How can a small helical protein grip a surface where exposed leucines and a tryptophan lie among amides and long, charged side chains? That is the problem posed by this site on a DUF1579 domain-containing protein from Armatimonadota.

Target sequence: MRNSILSVLLVFSAALSVAQEDPSLMMPPPPELNQLWFLLGDFEGPIKMSMNPGAPPLETQAKVKAVKTLGGMWLELFHSFDMEGTEMTGRMLLTYEPSKKKYVSYWFDSAAPGAMTMTGSVKGQTLIMISDPVEMPGMSGKVTFRATWSMKSATDVKFVLEMKTAGKWGVFIESVYSRK

Starting binder, 75 residues in four helices: MSLTFGEQVNAFEFLEEKPPEERIKELFEFSNHFGSEILKEAAEILEEALDNGEDFEEVFEEIKEELYEASKLEQ

Co-folded model of the target and the binder:
């Protein structure tokens, strides 16, 4: 044992945590949520949105805040970005569903009513989520989205949202968020 | 917002392929971002190990193992 102070601190903190977390009838959050630690906190950064294949991408600034909510059973992400003076907002509730062995999320935004459901998995510090098929304006048939969050450093998380049309994935949104 | 012990193990796993000085620096950054005294103490122990010429990798793994054992008590 190299440092008894750290060992004592760890044992004491763990004992306090156990004593306070189970007041009788509450189930603990799935431990698989621990893998999403790198999403927690406040971020900001530029985003590029490729709305039309033949046009330049729309570029703006975005903010993301992620917190534990509902007793730690879920993460909630609060997104915002400015579009020519109008604040666009979105929220995502994210957890792990043990019975399906999948992460699940629900996305809501200020542009339309309704929710987008995604499921996915984590490998290392990369979260990949794939949506149920949804209808998009100007598209024939339904499309599927793939969202990828990847930790790049202590401060940076890369985000890529891809849209699948005609069997091919193309980048729809990309960003590098930096911790504030 | 405080990290669980399991989350702190995952932070160590993210760092384990980086050079020692970068690991120490980023542990201090994580401590600041998340308000974790445990990650701060870990960074200080590793900084001392590096300064004293101790086996950095052995100390790093020892701390990670202690965090992992602590995480078992959280379920």
């Amino acid at each position: 044992m190299r440092n008894s102070i750290l060992s004592v601190l760890l044992v004491f903190s763990a004992a306090l945590s156990v004593a306070q977390e189970d007041p009788s009838l509450m189930m603990p959050p799935p431990p698989e949520l621990n893998q999403l630690w790198f999403l927690l906190g406040d971020f900001e950064g530029p985003i590029k949105m490729s709305m039309n294949p033949g046009a330049p991408p729309l570029e703006t600034q975005a903010k993301v805040k992620a917190v534990k909510t509902l007793g730690g059973m879920w993460l909630e992400l609060f997104h915002s970005f400015d579009m020519e003076g109008t604040e666009m907002t979105g929220r995502m509730l994210l957890t792990y569903e043990p019975s399906k062995k999948k992460y699940v999320s629900y996305w809501f935004d200020s542009a339309a009513p309704g929710a987008m459901t995604m499921t996915g998995s984590v490998k290392g510090q990369t979260l990949i989520m794939i949506s149920d098929p949804v209808e998009m304006p100007g598209m024939s048939g339904k499309v599927t989205f793939r969202a990828t969050w990847s930790m790049k450093s202590a401060t940076d998380v890369k985000f890529v949202l891809e849209m699948k049309t005609a069997g091919k994935w193309g980048v729809f949104i990309e960003s590098v968020y930096s911790r504030k | 917002m405080s990290l669980t012990f399991g989350e702190q193990v995952n932070a160590f796993e993210f760092l384990e392929e980086k050079p020692p000085e970068e690991r120490i620096k980023e542990l201090f950054e994580f401590s600041n971002h998340f308000g974790s005294e445990i990650l701060k103490e870990a960074a200080e122990i590793l900084e001392e190990a590096l300064d004293n010429g101790e086996d950095f990798e052995e100390v790093f793994e020892e701390i990670k193992e202690e965090l992992y054992e602590a995480s078992k008590l959280e379920q």

All structures and binding outcomes here are computed predictions, and none comes from an experiment. Each variant is made from the best design so far and compared with it.

What happens with F5Q, in the binder's first helix?

Result: The mutation is predicted to be severely damaging. F5 rests against the target's L10, S13 and A14, which glutamine only grazes. This largely nonpolar patch probably needs a hydrophobic cover.

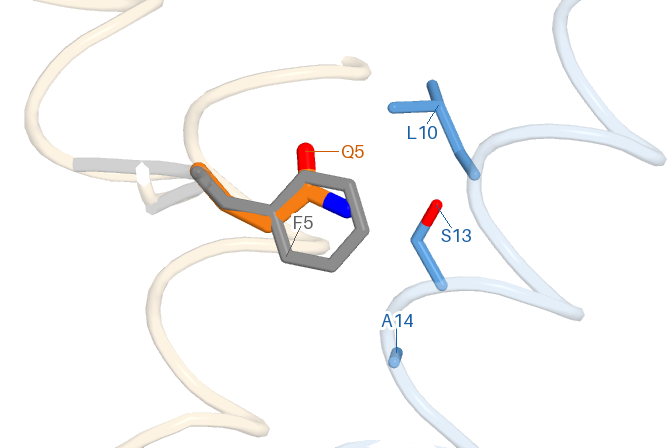
F5Q beside target L10, S13 and A14, with the old side chain gray, the new one orange and target residues blue. Dashes in these pictures mark polar contacts in a single prediction; only those that persist from model to model count as bonds in the text.

How does I38V, in helix 3, fare?

Result: It is predicted to be tolerated, without gain, so I38 stays. The shorter side chain trades target L10 for L9, plausibly an even exchange of hydrophobic contact.

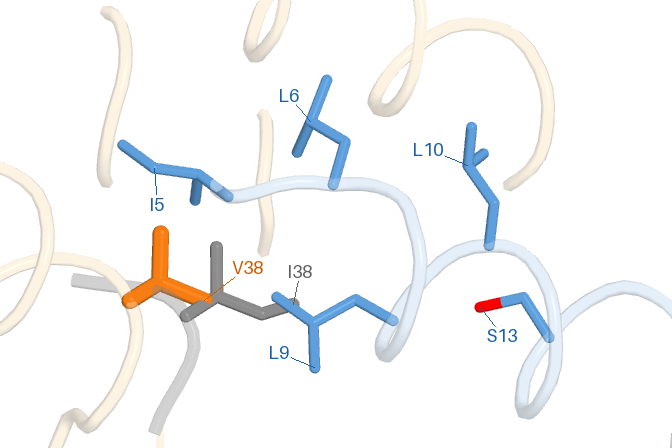
I38V with target I5, L6, L9, L10 and S13.

What does N10H do in helix 1?

Result: The modelled interaction is about the same. N10 hydrogen-bonds to the backbone of target N34 and touches W37. Histidine loses that bond but lies against N34, Q35 and W37 and makes a backbone hydrogen bond to target Q125, which may compensate. N10 stays.

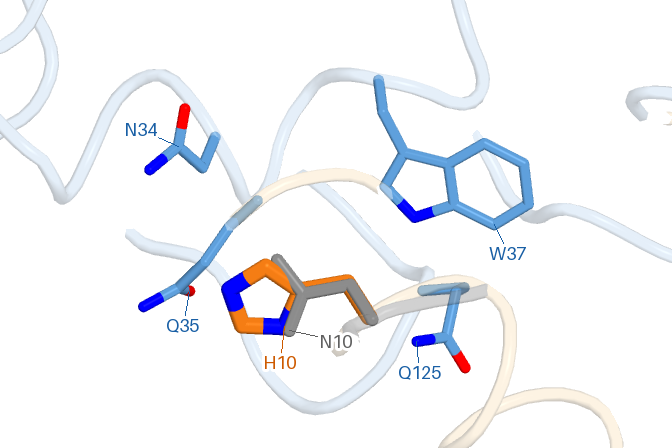
N10H with target N34, Q35, W37 and Q125.

What comes of adding a hydroxyl in helix 4 with F60Y?

Result: The change is computed to be unfavorable. Neither ring has a steady contact with the target, so the contacts do not explain the loss.

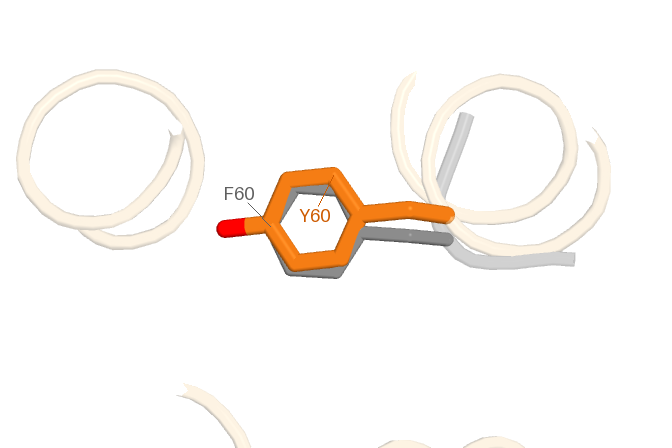
F60Y, with no target residue close enough to draw.

How does V59L, also in helix 4, compare?

Result: It is computed to be neutral and is not kept. Leucine reaches target R2, whereas valine has no lasting partner, but the added contact brings no evident benefit.

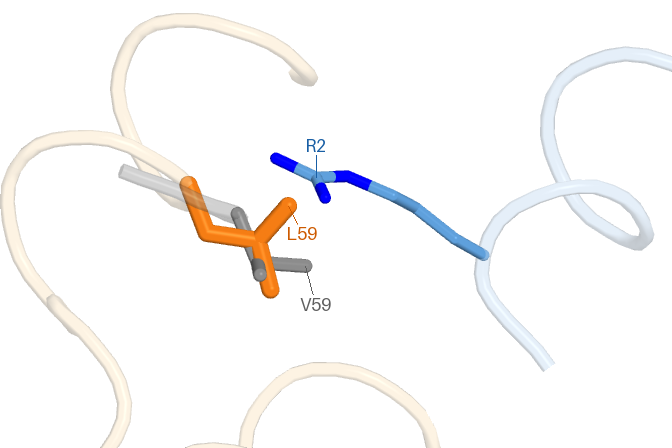
V59L beside target R2.

What follows from L3D, in the binder's N-terminal loop?

Result: The modelled interaction gets much weaker. L3 only brushes target L40 and K68, and aspartate holds no steady contact. Its neighbors also let go: binder M1 leaves target L40, while S2 and T4 lose their hydrogen bonds to target K68 and N34. New contacts from helix 2 to target A154 and T155 do not make up for this. Leucine may help position the loop.

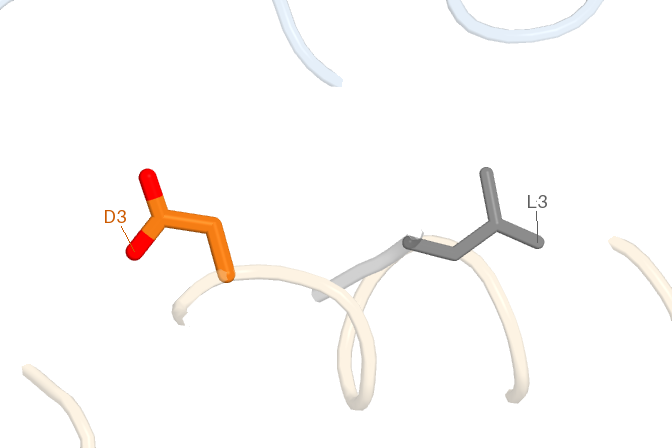
L3D, with the old binder laid onto the new pose and no target residue close enough to draw.

What is the effect of F14Q, in helix 1?

Result: The variant is predicted to be tolerated but no better, so F14 stays. The ring covers target Q125, M151 and S153, while glutamine keeps Q125 and picks up W37. That may offset the losses, which include binder N10's bond to target N34.

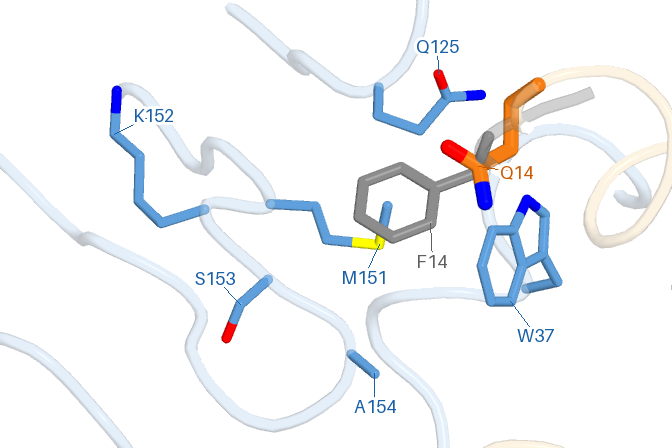
F14Q among target W37, Q125, M151 and S153.

What if N10G removes a side chain from helix 1?

Result: This is predicted to be damaging. Glycine loses the hydrogen bond to the target's N34 backbone and scarcely reaches W37, and these losses are the likely cost.

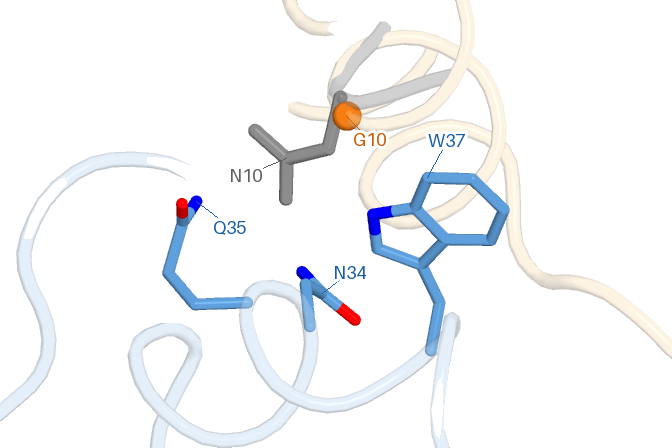
N10G with target N34, Q35 and W37.

How does the design respond to F30T, in helix 2?

Result: The modelled interaction gets weaker. F30 sits against target W37, M151 and A154, whereas threonine only skims W37 and A154. Binder T4 and N10 also lose their bonds to target N34. Threonine is probably too short and polar for this space.

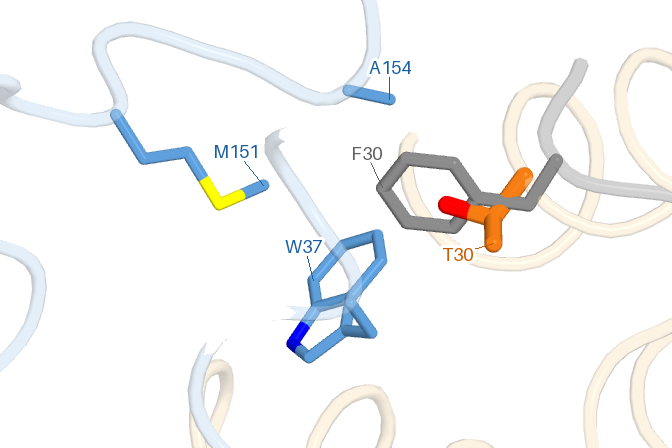
F30T with target W37, M151 and A154.

What about F34Q, a turn further along helix 2?

Result: It is computed to be strongly unfavorable. F34 lies against target W37, L40 and R179. Glutamine keeps W37 and R179 and even hydrogen-bonds to the W37 backbone, but loses L40. A polar bond seems a poor substitute for hydrophobic burial here.

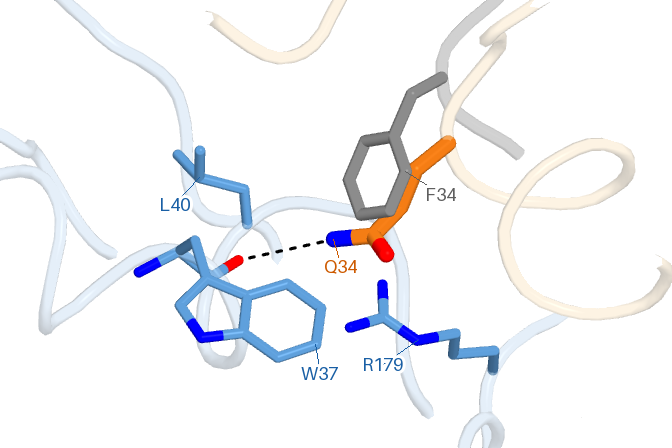
F34Q with target W37, L40 and R179.

What happens with F30L, in helix 2?

Result: The mutation is predicted to be advantageous and is carried forward. Leucine gives up target M151 but, unlike threonine, stays seated on W37 and A154. Elsewhere, binder E26 gains a hydrogen bond to the target's A154 backbone, while binder N10 loses its bond to N34 and binder F34 its contact with W37. Leucine may supply enough hydrophobic bulk in a better-fitting shape than the ring.

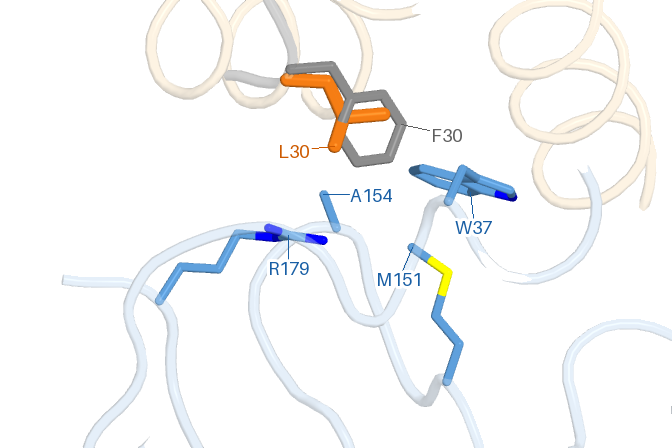
F30L with target W37, M151, A154 and R179.

How does N10G fare with L30 in place?

Result: This time it is predicted to be tolerated, though it is not kept. Glycine gives up contact with target Q35 and W37 but retains a backbone hydrogen bond to Q125, and binder F34 regains W37. The bond to target N34 is already absent in this background, so there is probably less to lose.

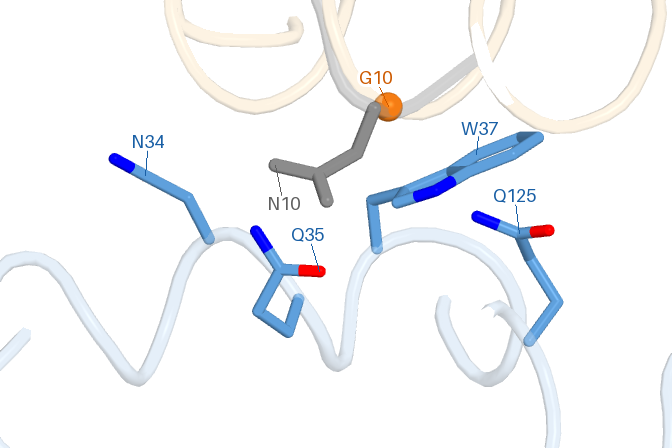
N10G with target N34, Q35, W37 and Q125.

What does A70F do in helix 4?

Result: Predicted binding hardly moves, and A70 stays. Alanine grazes target A14, while phenylalanine settles on L10. Binder I45 and E54 both lose hold of target R2, perhaps cancelling the gain.

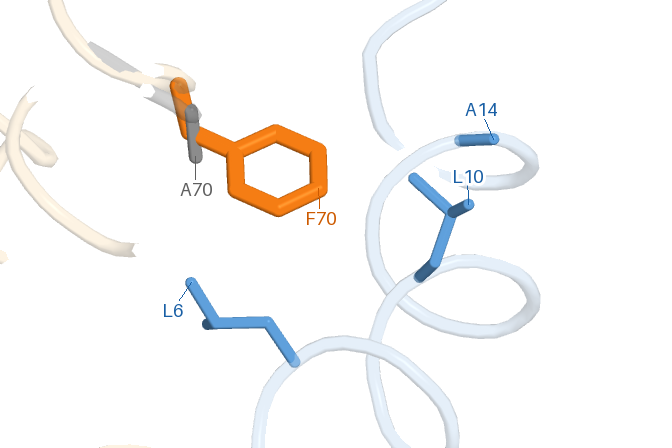
A70F with target L6, L10 and A14.

What if E62L replaces a charge in helix 4?

Result: The variant is computed to be neutral and is set aside. E62 by now only brushes target R2, and leucine meets I5 and V8 instead. The binder shifts on the target and its E54 loses a salt bridge to R2, so contacts appear to be exchanged with no net benefit.

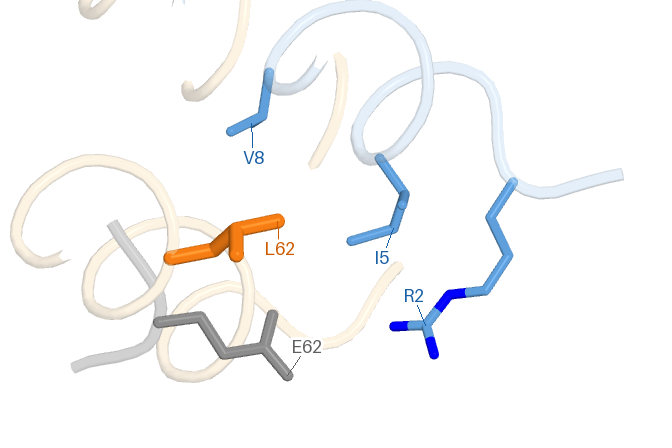
E62L with target R2, I5 and V8.

What is the effect of E22Q, in helix 2?

Result: It is computed to be favorable and joins F30L in the best design so far. Neither residue steadily touches the target. Binder F34 regains target W37, but no direct contact explains the improvement.

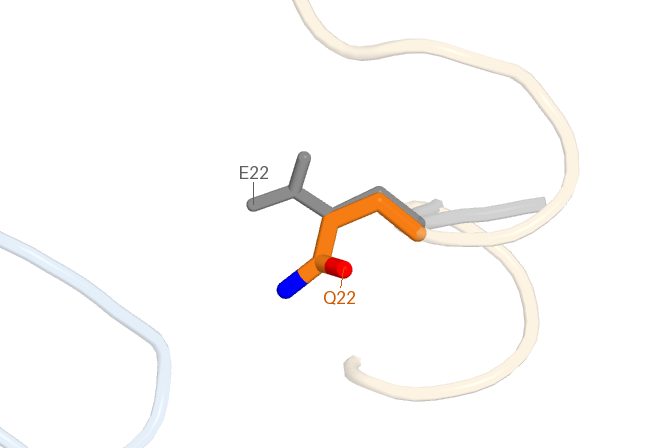
E22Q, with no target residue close enough to draw.

How does H33F, in the same helix, compare?

Result: The modelled interaction gets stronger, and the mutation is kept. Histidine leans on target R179, while phenylalanine spans R179 and K180. These charged residues have long hydrocarbon stems, which plausibly suit a larger nonpolar ring.

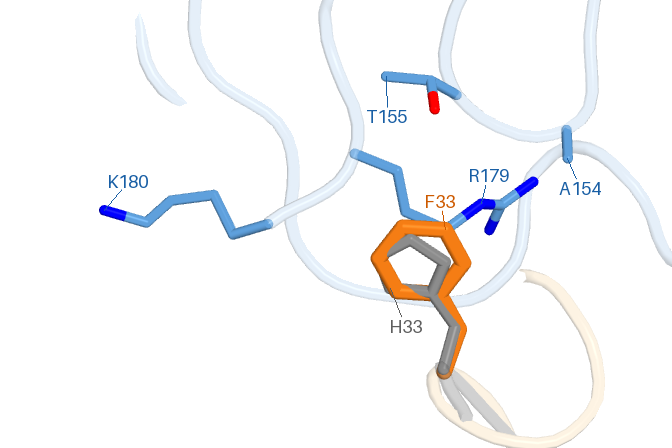
H33F with target A154, T155, R179 and K180.

What comes of E29Q, also in helix 2?

Result: It is predicted to make little difference and is not adopted. Glutamate skims target A154 and T155, and glutamine sits closer against A154. Binder E41 and I45 lose target L6 and R2, respectively, which may even the balance.

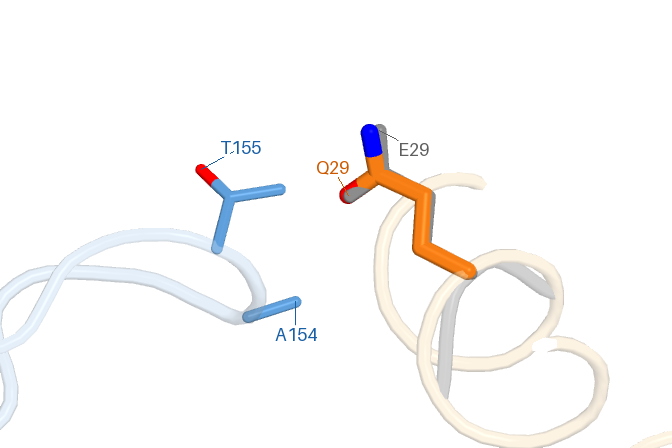
E29Q with target A154 and T155.

What does F14Y do in helix 1?

Result: The modelled interaction is essentially unchanged, so F14 stays. Tyrosine keeps target Q125, M151 and S153 and exchanges K152 for W37. Together with F14Q, this suggests a permissive position.

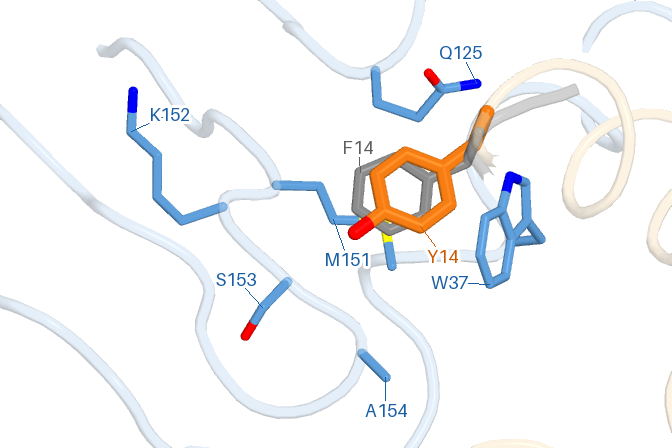
F14Y among target W37, Q125, M151, K152 and S153.

The best design overall carries E22Q, F30L and H33F, all in helix 2, and its modelled interaction is much stronger than that of the starting binder, with a confidently predicted interface.

Final sequence: MSLTFGEQVNAFEFLEEKPPEQRIKELFELSNFFGSEILKEAAEILEEALDNGEDFEEVFEEIKEELYEASKLEQ

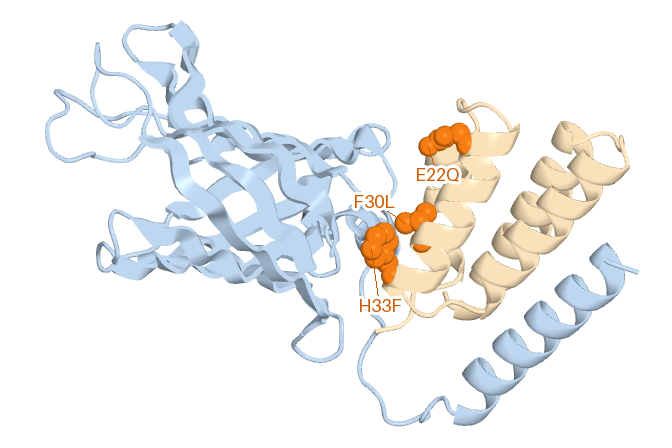
The final complex, with the target pale blue, the binder pale orange and the side chains changed by E22Q, F30L and H33F as orange spheres.

The predictions favor a binder that brings hydrophobic side chains to both the target's N-terminal helix and the surface around its W37. Binder F5 covers target L10, S13 and A14, and binder F34 covers target W37, L40 and R179; glutamine at either position is computed to be very costly. At binder position 30, facing target W37 and A154, leucine is favored over phenylalanine, and both over threonine. At position 33, phenylalanine is favored over histidine, lying against target R179 and K180.

Polar contacts appear to support these patches, notably the hydrogen bonds from the binder's N-terminal loop to target K68 and N34. The predictions favor keeping L3 in that loop and having glutamine at position 22, although neither makes much direct contact. Binder positions 14, 29, 38, 59, 62 and 70 accept the substitutions tried, without predicted gain. The changes to avoid are polar replacements at 5, 30 and 34, aspartate at 3, tyrosine at 60, and glycine at 10 when the asparagine there is bonded to target N34.